Researcher: The target is a non-specific lipid-transfer protein from Linum: MNAIATVFMVALIAMGSSSTTTLVNAQLAAVTCPGALLQLLPCLPFLTKQVASPPAQCCSNVKLLNDEANTAAIRQQLCKCFKPAAITYKVDPAVAKALPGLCRVNVPVPIDPKIDCNTIS

The starting design is a 93-residue minibinder: DKILTKEQKEEFIKKLDEIEEEADKKGIKELIKFAVENLKNQIRETDATEKEIDALNKNLRAIKKVLKQNPVDEDELVKRLADTQLFLAKQAQ

Predicted starting complex, target first:
């Protein structure tokens, strides 16, 4: 159970009343665990080492997801979603840790593979 | 083995449009729209062969079957779209 992808992928979702942003459609897709996973699907080839760098669509979606994850509750929920998904899809921990830097996204949470999702602020 | 023709790629893209239409009928078009657009772009850029198109069509039929459920099993939908994405990435290397 590798939490590295989870820590920076815990992006998203100021839930509830936050649907008023200009990104409403993307927020709806990212509001649920299936939606967040599908939004990051363009990243999956990079995360599994099938391609050497994240595609442009991957980085666009990471930035969007990160901007929308603006409460601790949402970041914790995504953490709990992404940890098992990383195991299921065999996400490489090292490339997952590198993804925010390659996409130029500032992730406010430390990258720690053993992070407890309930401790994410 | 022959690389896909332009016409074969367009046929696959049309099937992805059909999948998006089925999702729209179920009220979940926004759920899959990023995945569908990404798959369309990848098929346009890939040099996949005719043998590989059969596997892709099998994946698309599985996705259509999931979309006919009531309610749609969204976790299975994610799995099938992820499988298709990874398959195309292997071919595009």

Where do they meet?

Modeller: On a largely helical target surface rich in leucine and proline. Binder helix 2 lies against the target's Pro34, Leu38, Gln39 and Pro42, while helix 4 covers its Pro34, Leu37, Leu38, Leu41, Leu44, Pro45 and Tyr89. All structures and outcomes here are computed predictions, not laboratory measurements.

Researcher: How does the first round, N38L/L81F, fare?

Modeller: It scores above the start and becomes the reference, the design that further replacements build on. In helix 2, Leu38 keeps asparagine's contact with target Pro42 and adds target Leu41 and Gln57. In helix 4, Phe81 puts a larger hydrophobic side chain against target Leu38. This round cannot separate their effects.

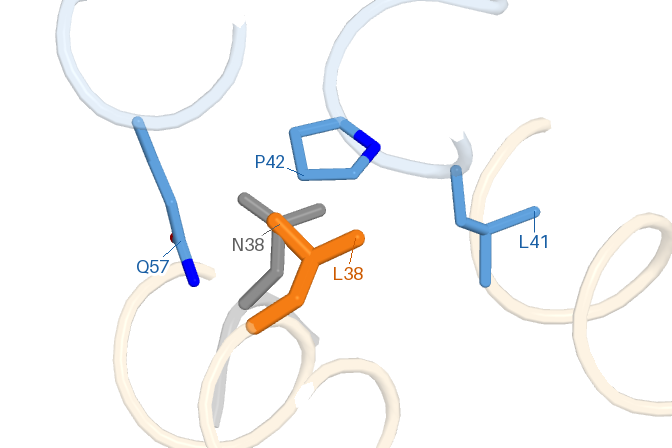
N38L beside target Leu41, Pro42 and Gln57, with the old side chain gray, the new one orange and target residues blue. In every panel, a dashed line is a polar contact in that particular model; the text follows the consensus of the predictions, so the two can differ.

Researcher: What about L31S/F81L?

Modeller: It ranks far worse than the reference. Binder Leu31 rests on target Pro34 and Leu38, whereas serine only grazes Leu38. Position 81 moves from target Leu38 to Leu41, and neighbouring contacts rearrange. Shrinking both side chains probably leaves this hydrophobic patch poorly covered.

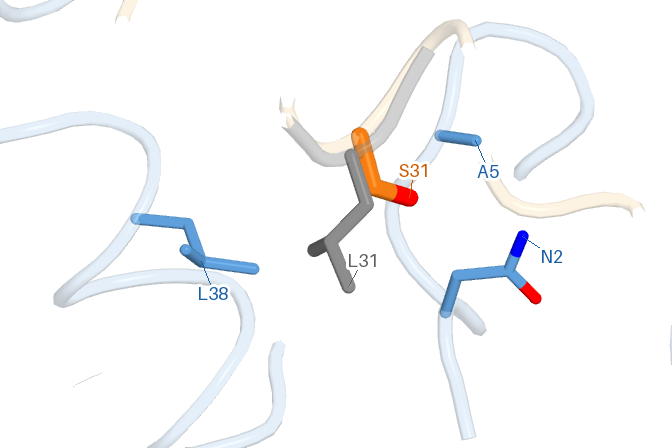
L31S, with the old binder laid onto the new pose, and target Asn2, Ala5 and Leu38.

Researcher: And L31V/L86F?

Modeller: That pair comes out behind in the prediction. Val31 keeps target Pro34 but loses Leu38. In helix 4, Phe86 gives up leucine's packing against target Leu44 and Pro45 and merely brushes Gln50. Both replacements are hydrophobic, so shape and reach seem to matter.

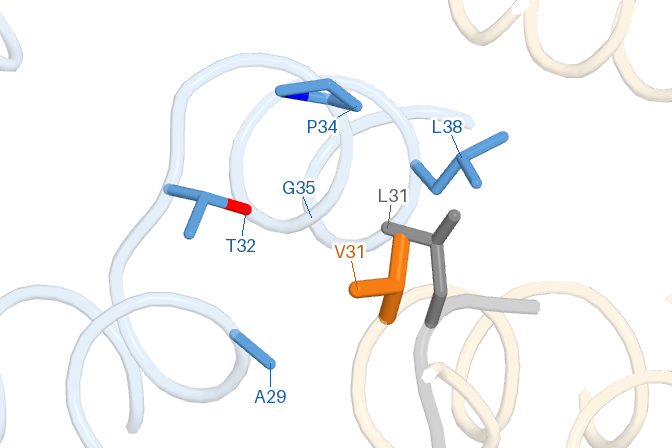
L31V with target Thr32, Pro34, Gly35 and Leu38.

Researcher: What does L31Q/F34L do?

Modeller: It ranks about level, so the reference stays. Gln31 makes only light contact around target Pro34 and Leu38. Leu34 keeps target Gln39 but loses Leu64, and binder Phe81 gains target Leu41. A longer polar residue at 31 is evidently acceptable in this combination.

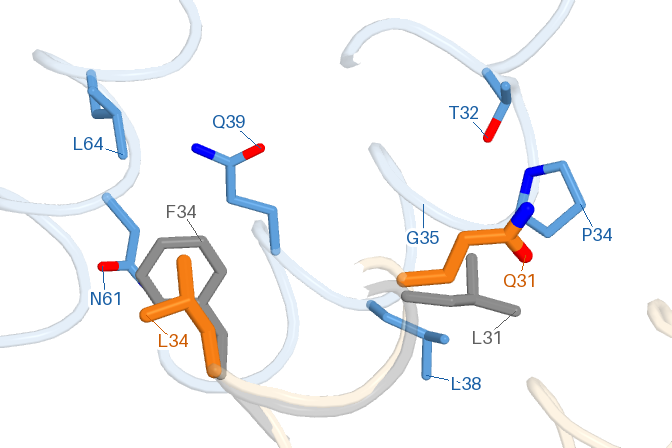
L31Q/F34L with target Pro34, Leu38, Gln39 and Leu64.

Researcher: How about L38Y alone?

Modeller: It scores far below the reference. The tyrosine keeps target Pro42 and Gln57 and reaches Pro55, but loses Leu41. Its ring may be too bulky to settle into this spot.

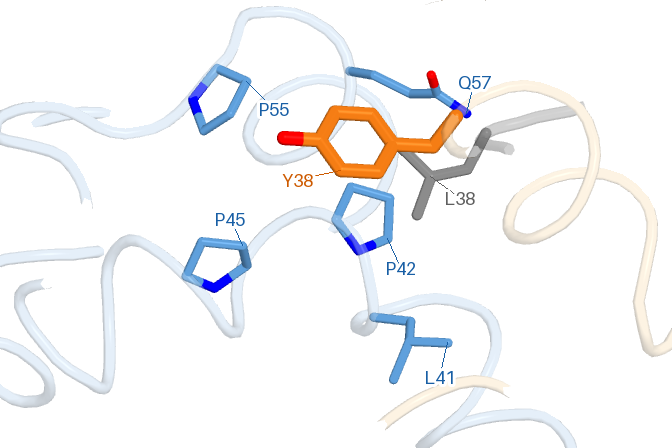
L38Y with target Leu41, Pro42, Pro55 and Gln57.

Researcher: What happens with A82I, in helix 4?

Modeller: It ranks worse. Alanine touches target Tyr89, and isoleucine adds target Leu41 and Leu44, but binder Leu86 loses target Pro45. The branched side chain may crowd a closely fitting helix, so extra contacts need not help.

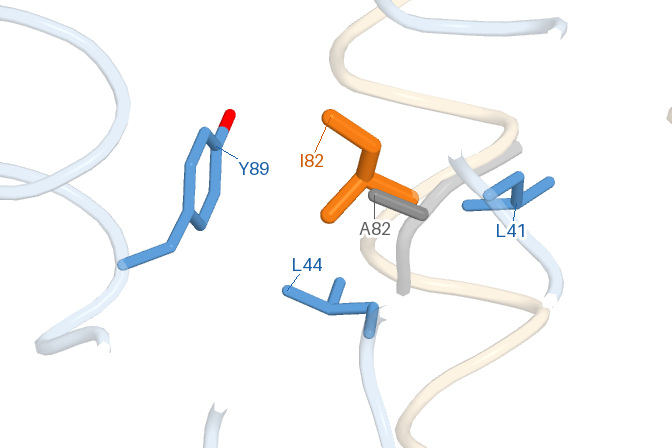
A82I with target Leu41, Leu44 and Tyr89.

Researcher: And V78L/L86R?

Modeller: The pair is predicted to be severely damaging. In the reference, Val78 sits against target Pro34, Leu37 and Leu38, and Leu86 against target Leu44 and Pro45. The variant cannot be placed reliably, so its contacts are unknown. Either the altered shape at 78 or the charge at 86 could be responsible.

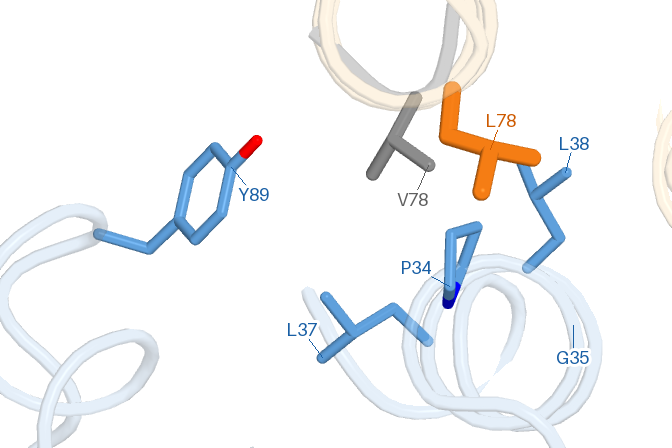
V78L, with the variant laid onto the earlier design's pose, beside target Pro34, Leu37, Leu38 and Tyr89.

Researcher: Where does I32F, in helix 2, land?

Modeller: Far behind in the prediction. Isoleucine only skims target Leu38, and phenylalanine packs against it. However, binder Leu31 loses target Pro34, and binder Phe34 loses target Gln39 and Leu64. The ring seems to make its contact by displacing its neighbours.

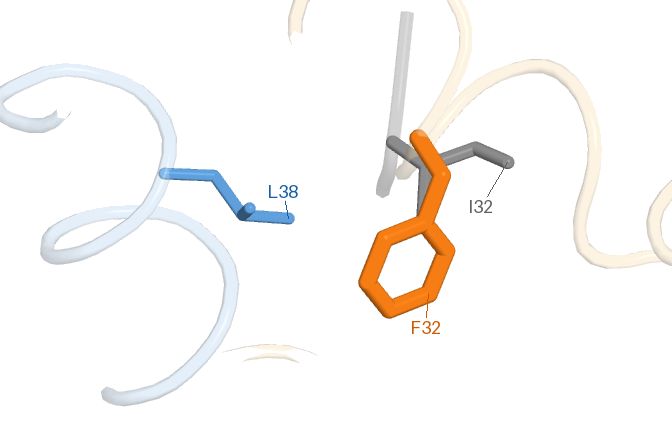
I32F beside target Leu38.

Researcher: What about F34A?

Modeller: It is predicted to be tolerated, ranking about the same, and is not carried forward. Alanine loses the ring's contacts with target Gln39 and Leu64, and binder Gln93 loses its hydrogen bond to the backbone of target Gln50. Those contacts apparently contribute little.

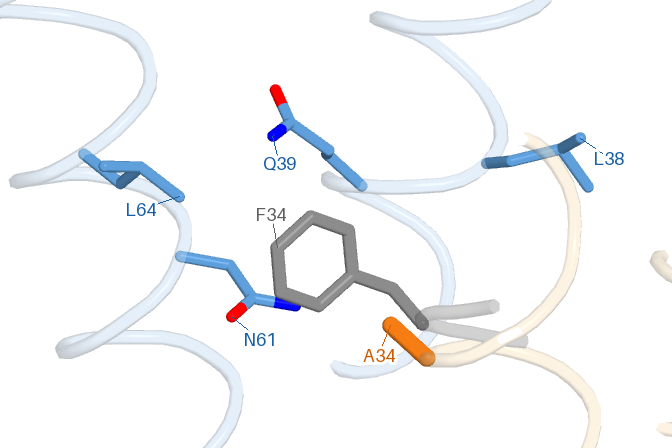
F34A with target Leu38, Gln39, Asn61 and Leu64.

Researcher: How does E74K/V78G compare?

Modeller: It ranks far worse, with no dependable placement on the target. Binder Glu74 and Val78 both meet target Pro34 in the reference. Glycine removes valine's hydrophobic side chain and tends to loosen helices, while lysine reverses a charge. Either could contribute.

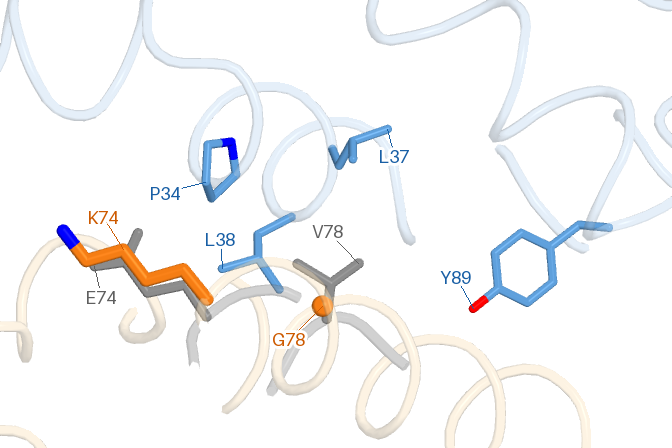
E74K/V78G with target Pro34, Leu37, Leu38 and Tyr89.

Researcher: And Q85V, also in helix 4?

Modeller: It comes out ahead in the prediction, making N38L/L81F/Q85V the reference. Valine meets target Leu41 and Pro45 just as glutamine does, but a compact nonpolar side chain probably suits them better than an amide. Elsewhere, binder Ala89 and Lys90 gain target Gln50, Phe34 trades target Leu64 for Asn61, and Leu86 loses target Pro45.

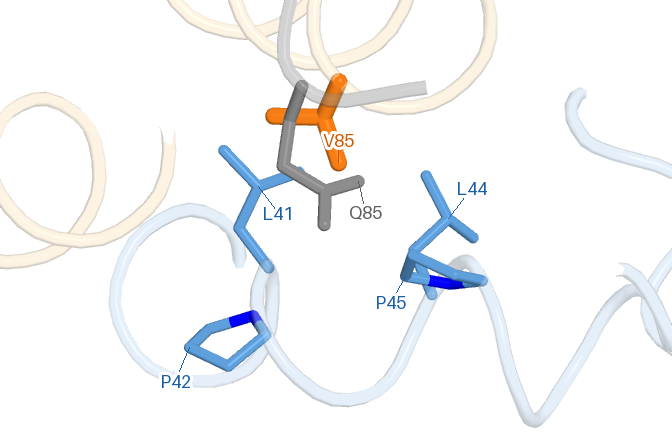
Q85V with target Leu41, Pro42, Leu44 and Pro45.

Researcher: What does E37K change?

Modeller: It scores about level with the reference, which stays. Either side chain at this helix 2 position only brushes target Gln57, which may be why reversing the charge matters little. Binder Lys90 loses target Gln50 at no evident cost.

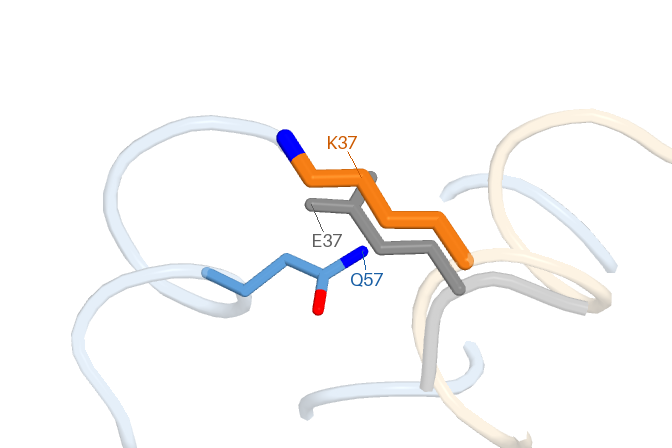
E37K beside target Gln57.

Researcher: And D83G?

Modeller: The ranking is essentially unchanged, so Asp83 stays. Aspartate scarcely reaches target Tyr89, glycine makes no lasting contact, and binder Lys90 again loses target Gln50. This helix 4 position looks peripheral.

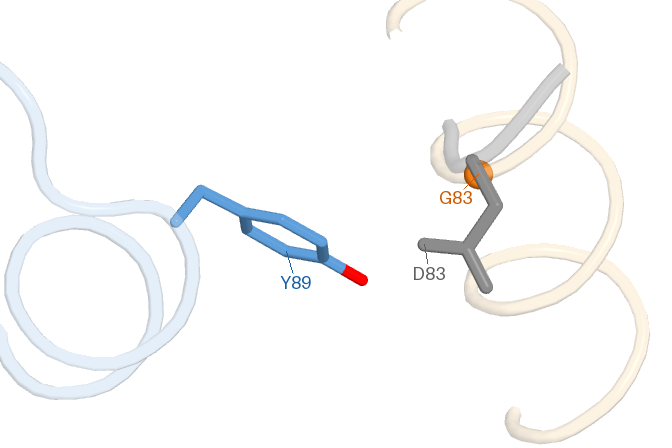
D83G beside target Tyr89.

Researcher: How does V78I fare?

Modeller: It scores below the reference. Isoleucine meets the same target residues, Pro34, Leu37 and Leu38, while binder Ala89 loses target Gln50. The contacts do not clearly explain the drop, though the space may fit valine too closely to take another carbon.

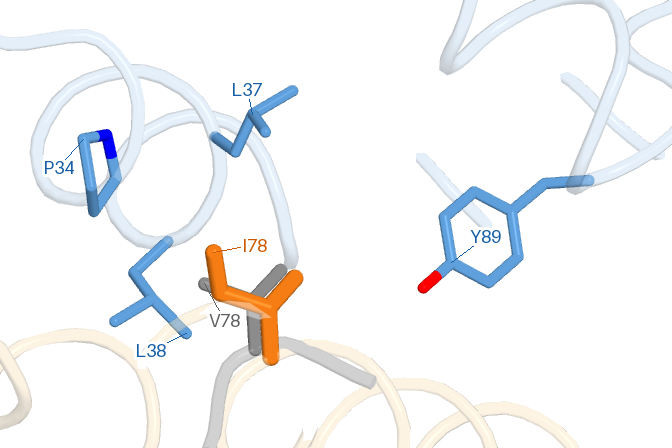
V78I with target Pro34, Leu37, Leu38 and Tyr89.

Researcher: What about L38N, restoring the starting residue?

Modeller: It is predicted to be advantageous and becomes the reference. Asn38 keeps target Pro42 and gives up Leu41. Binder Ala35 now meets target Leu38, Phe34 regains target Leu64, and binder Asn41 hydrogen-bonds to target Gln57, although Ala89 and Lys90 lose target Gln50. Helix 2 may sit better this way. That suggests Phe81 supplies the first round's gain, though position 85 differs between the two comparisons.

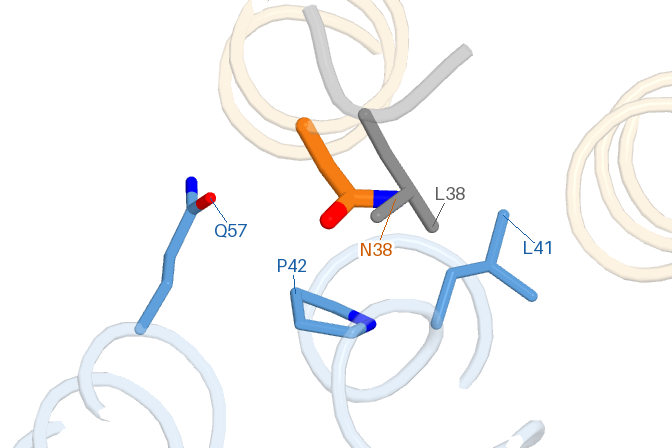
L38N with target Leu41, Pro42 and Gln57.

Researcher: And L31A/L86E?

Modeller: It ranks far worse. Ala31 loses target Pro34 and only grazes Gly35 and Leu38. Glu86 keeps target Leu44 and adds a hydrogen bond to target Thr48. That bond presumably cannot offset the lost packing at 31, a charge beside a hydrophobic surface, or both.

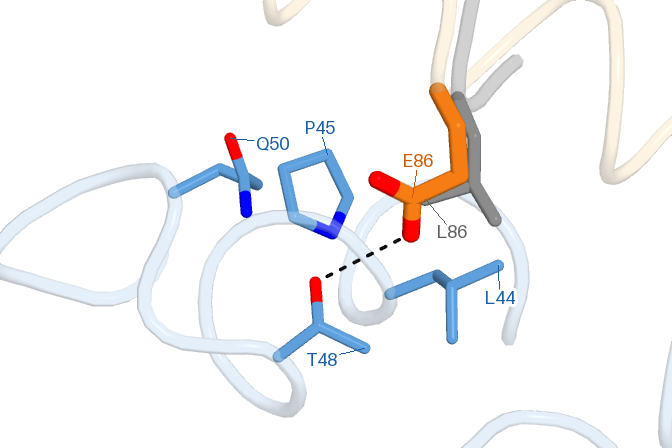
L86E with target Leu44, Pro45, Thr48 and Gln50.

Researcher: Which design is best overall?

Modeller: The start plus L81F/Q85V. It ranks far better than the start and has a confidently predicted interface. Its sequence is: DKILTKEQKEEFIKKLDEIEEEADKKGIKELIKFAVENLKNQIRETDATEKEIDALNKNLRAIKKVLKQNPVDEDELVKRFADTVLFLAKQAQ

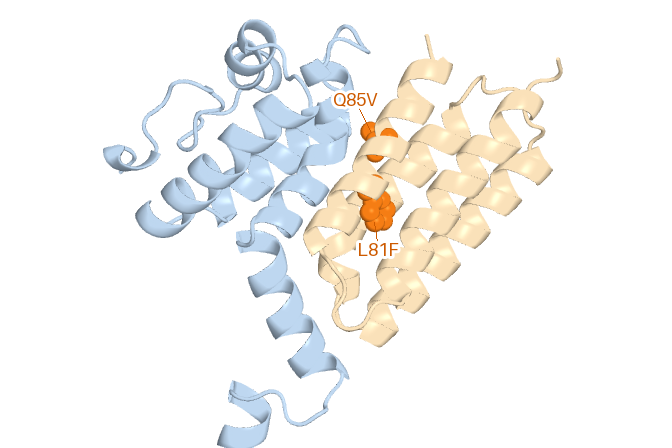
The final complex, with the target pale blue, the binder pale orange and the L81F/Q85V side chains as orange spheres.

Researcher: So what does this target want from a binder?

Modeller: The predictions favor a closely fitted nonpolar face on helix 4. That means Val78 against target Pro34, Leu37 and Leu38, Phe81 across target Leu38 and Leu41, a small Ala82 at target Tyr89, and Val85 on target Leu41 and Pro45. They also favor keeping Leu86 on target Leu44, although the evidence for 81 and 86 comes from paired replacements.

On helix 2, they favor Asn38 over leucine or tyrosine beside target Pro42, and probably a side chain with leucine's reach at 31. Binder positions 34, 37 and 83 appear forgiving. The predictions disfavor extra bulk at binder positions 32, 38, 78 and 82 and, less certainly, short side chains at 31 or charge at 86. Fit appears to matter more here than added contacts.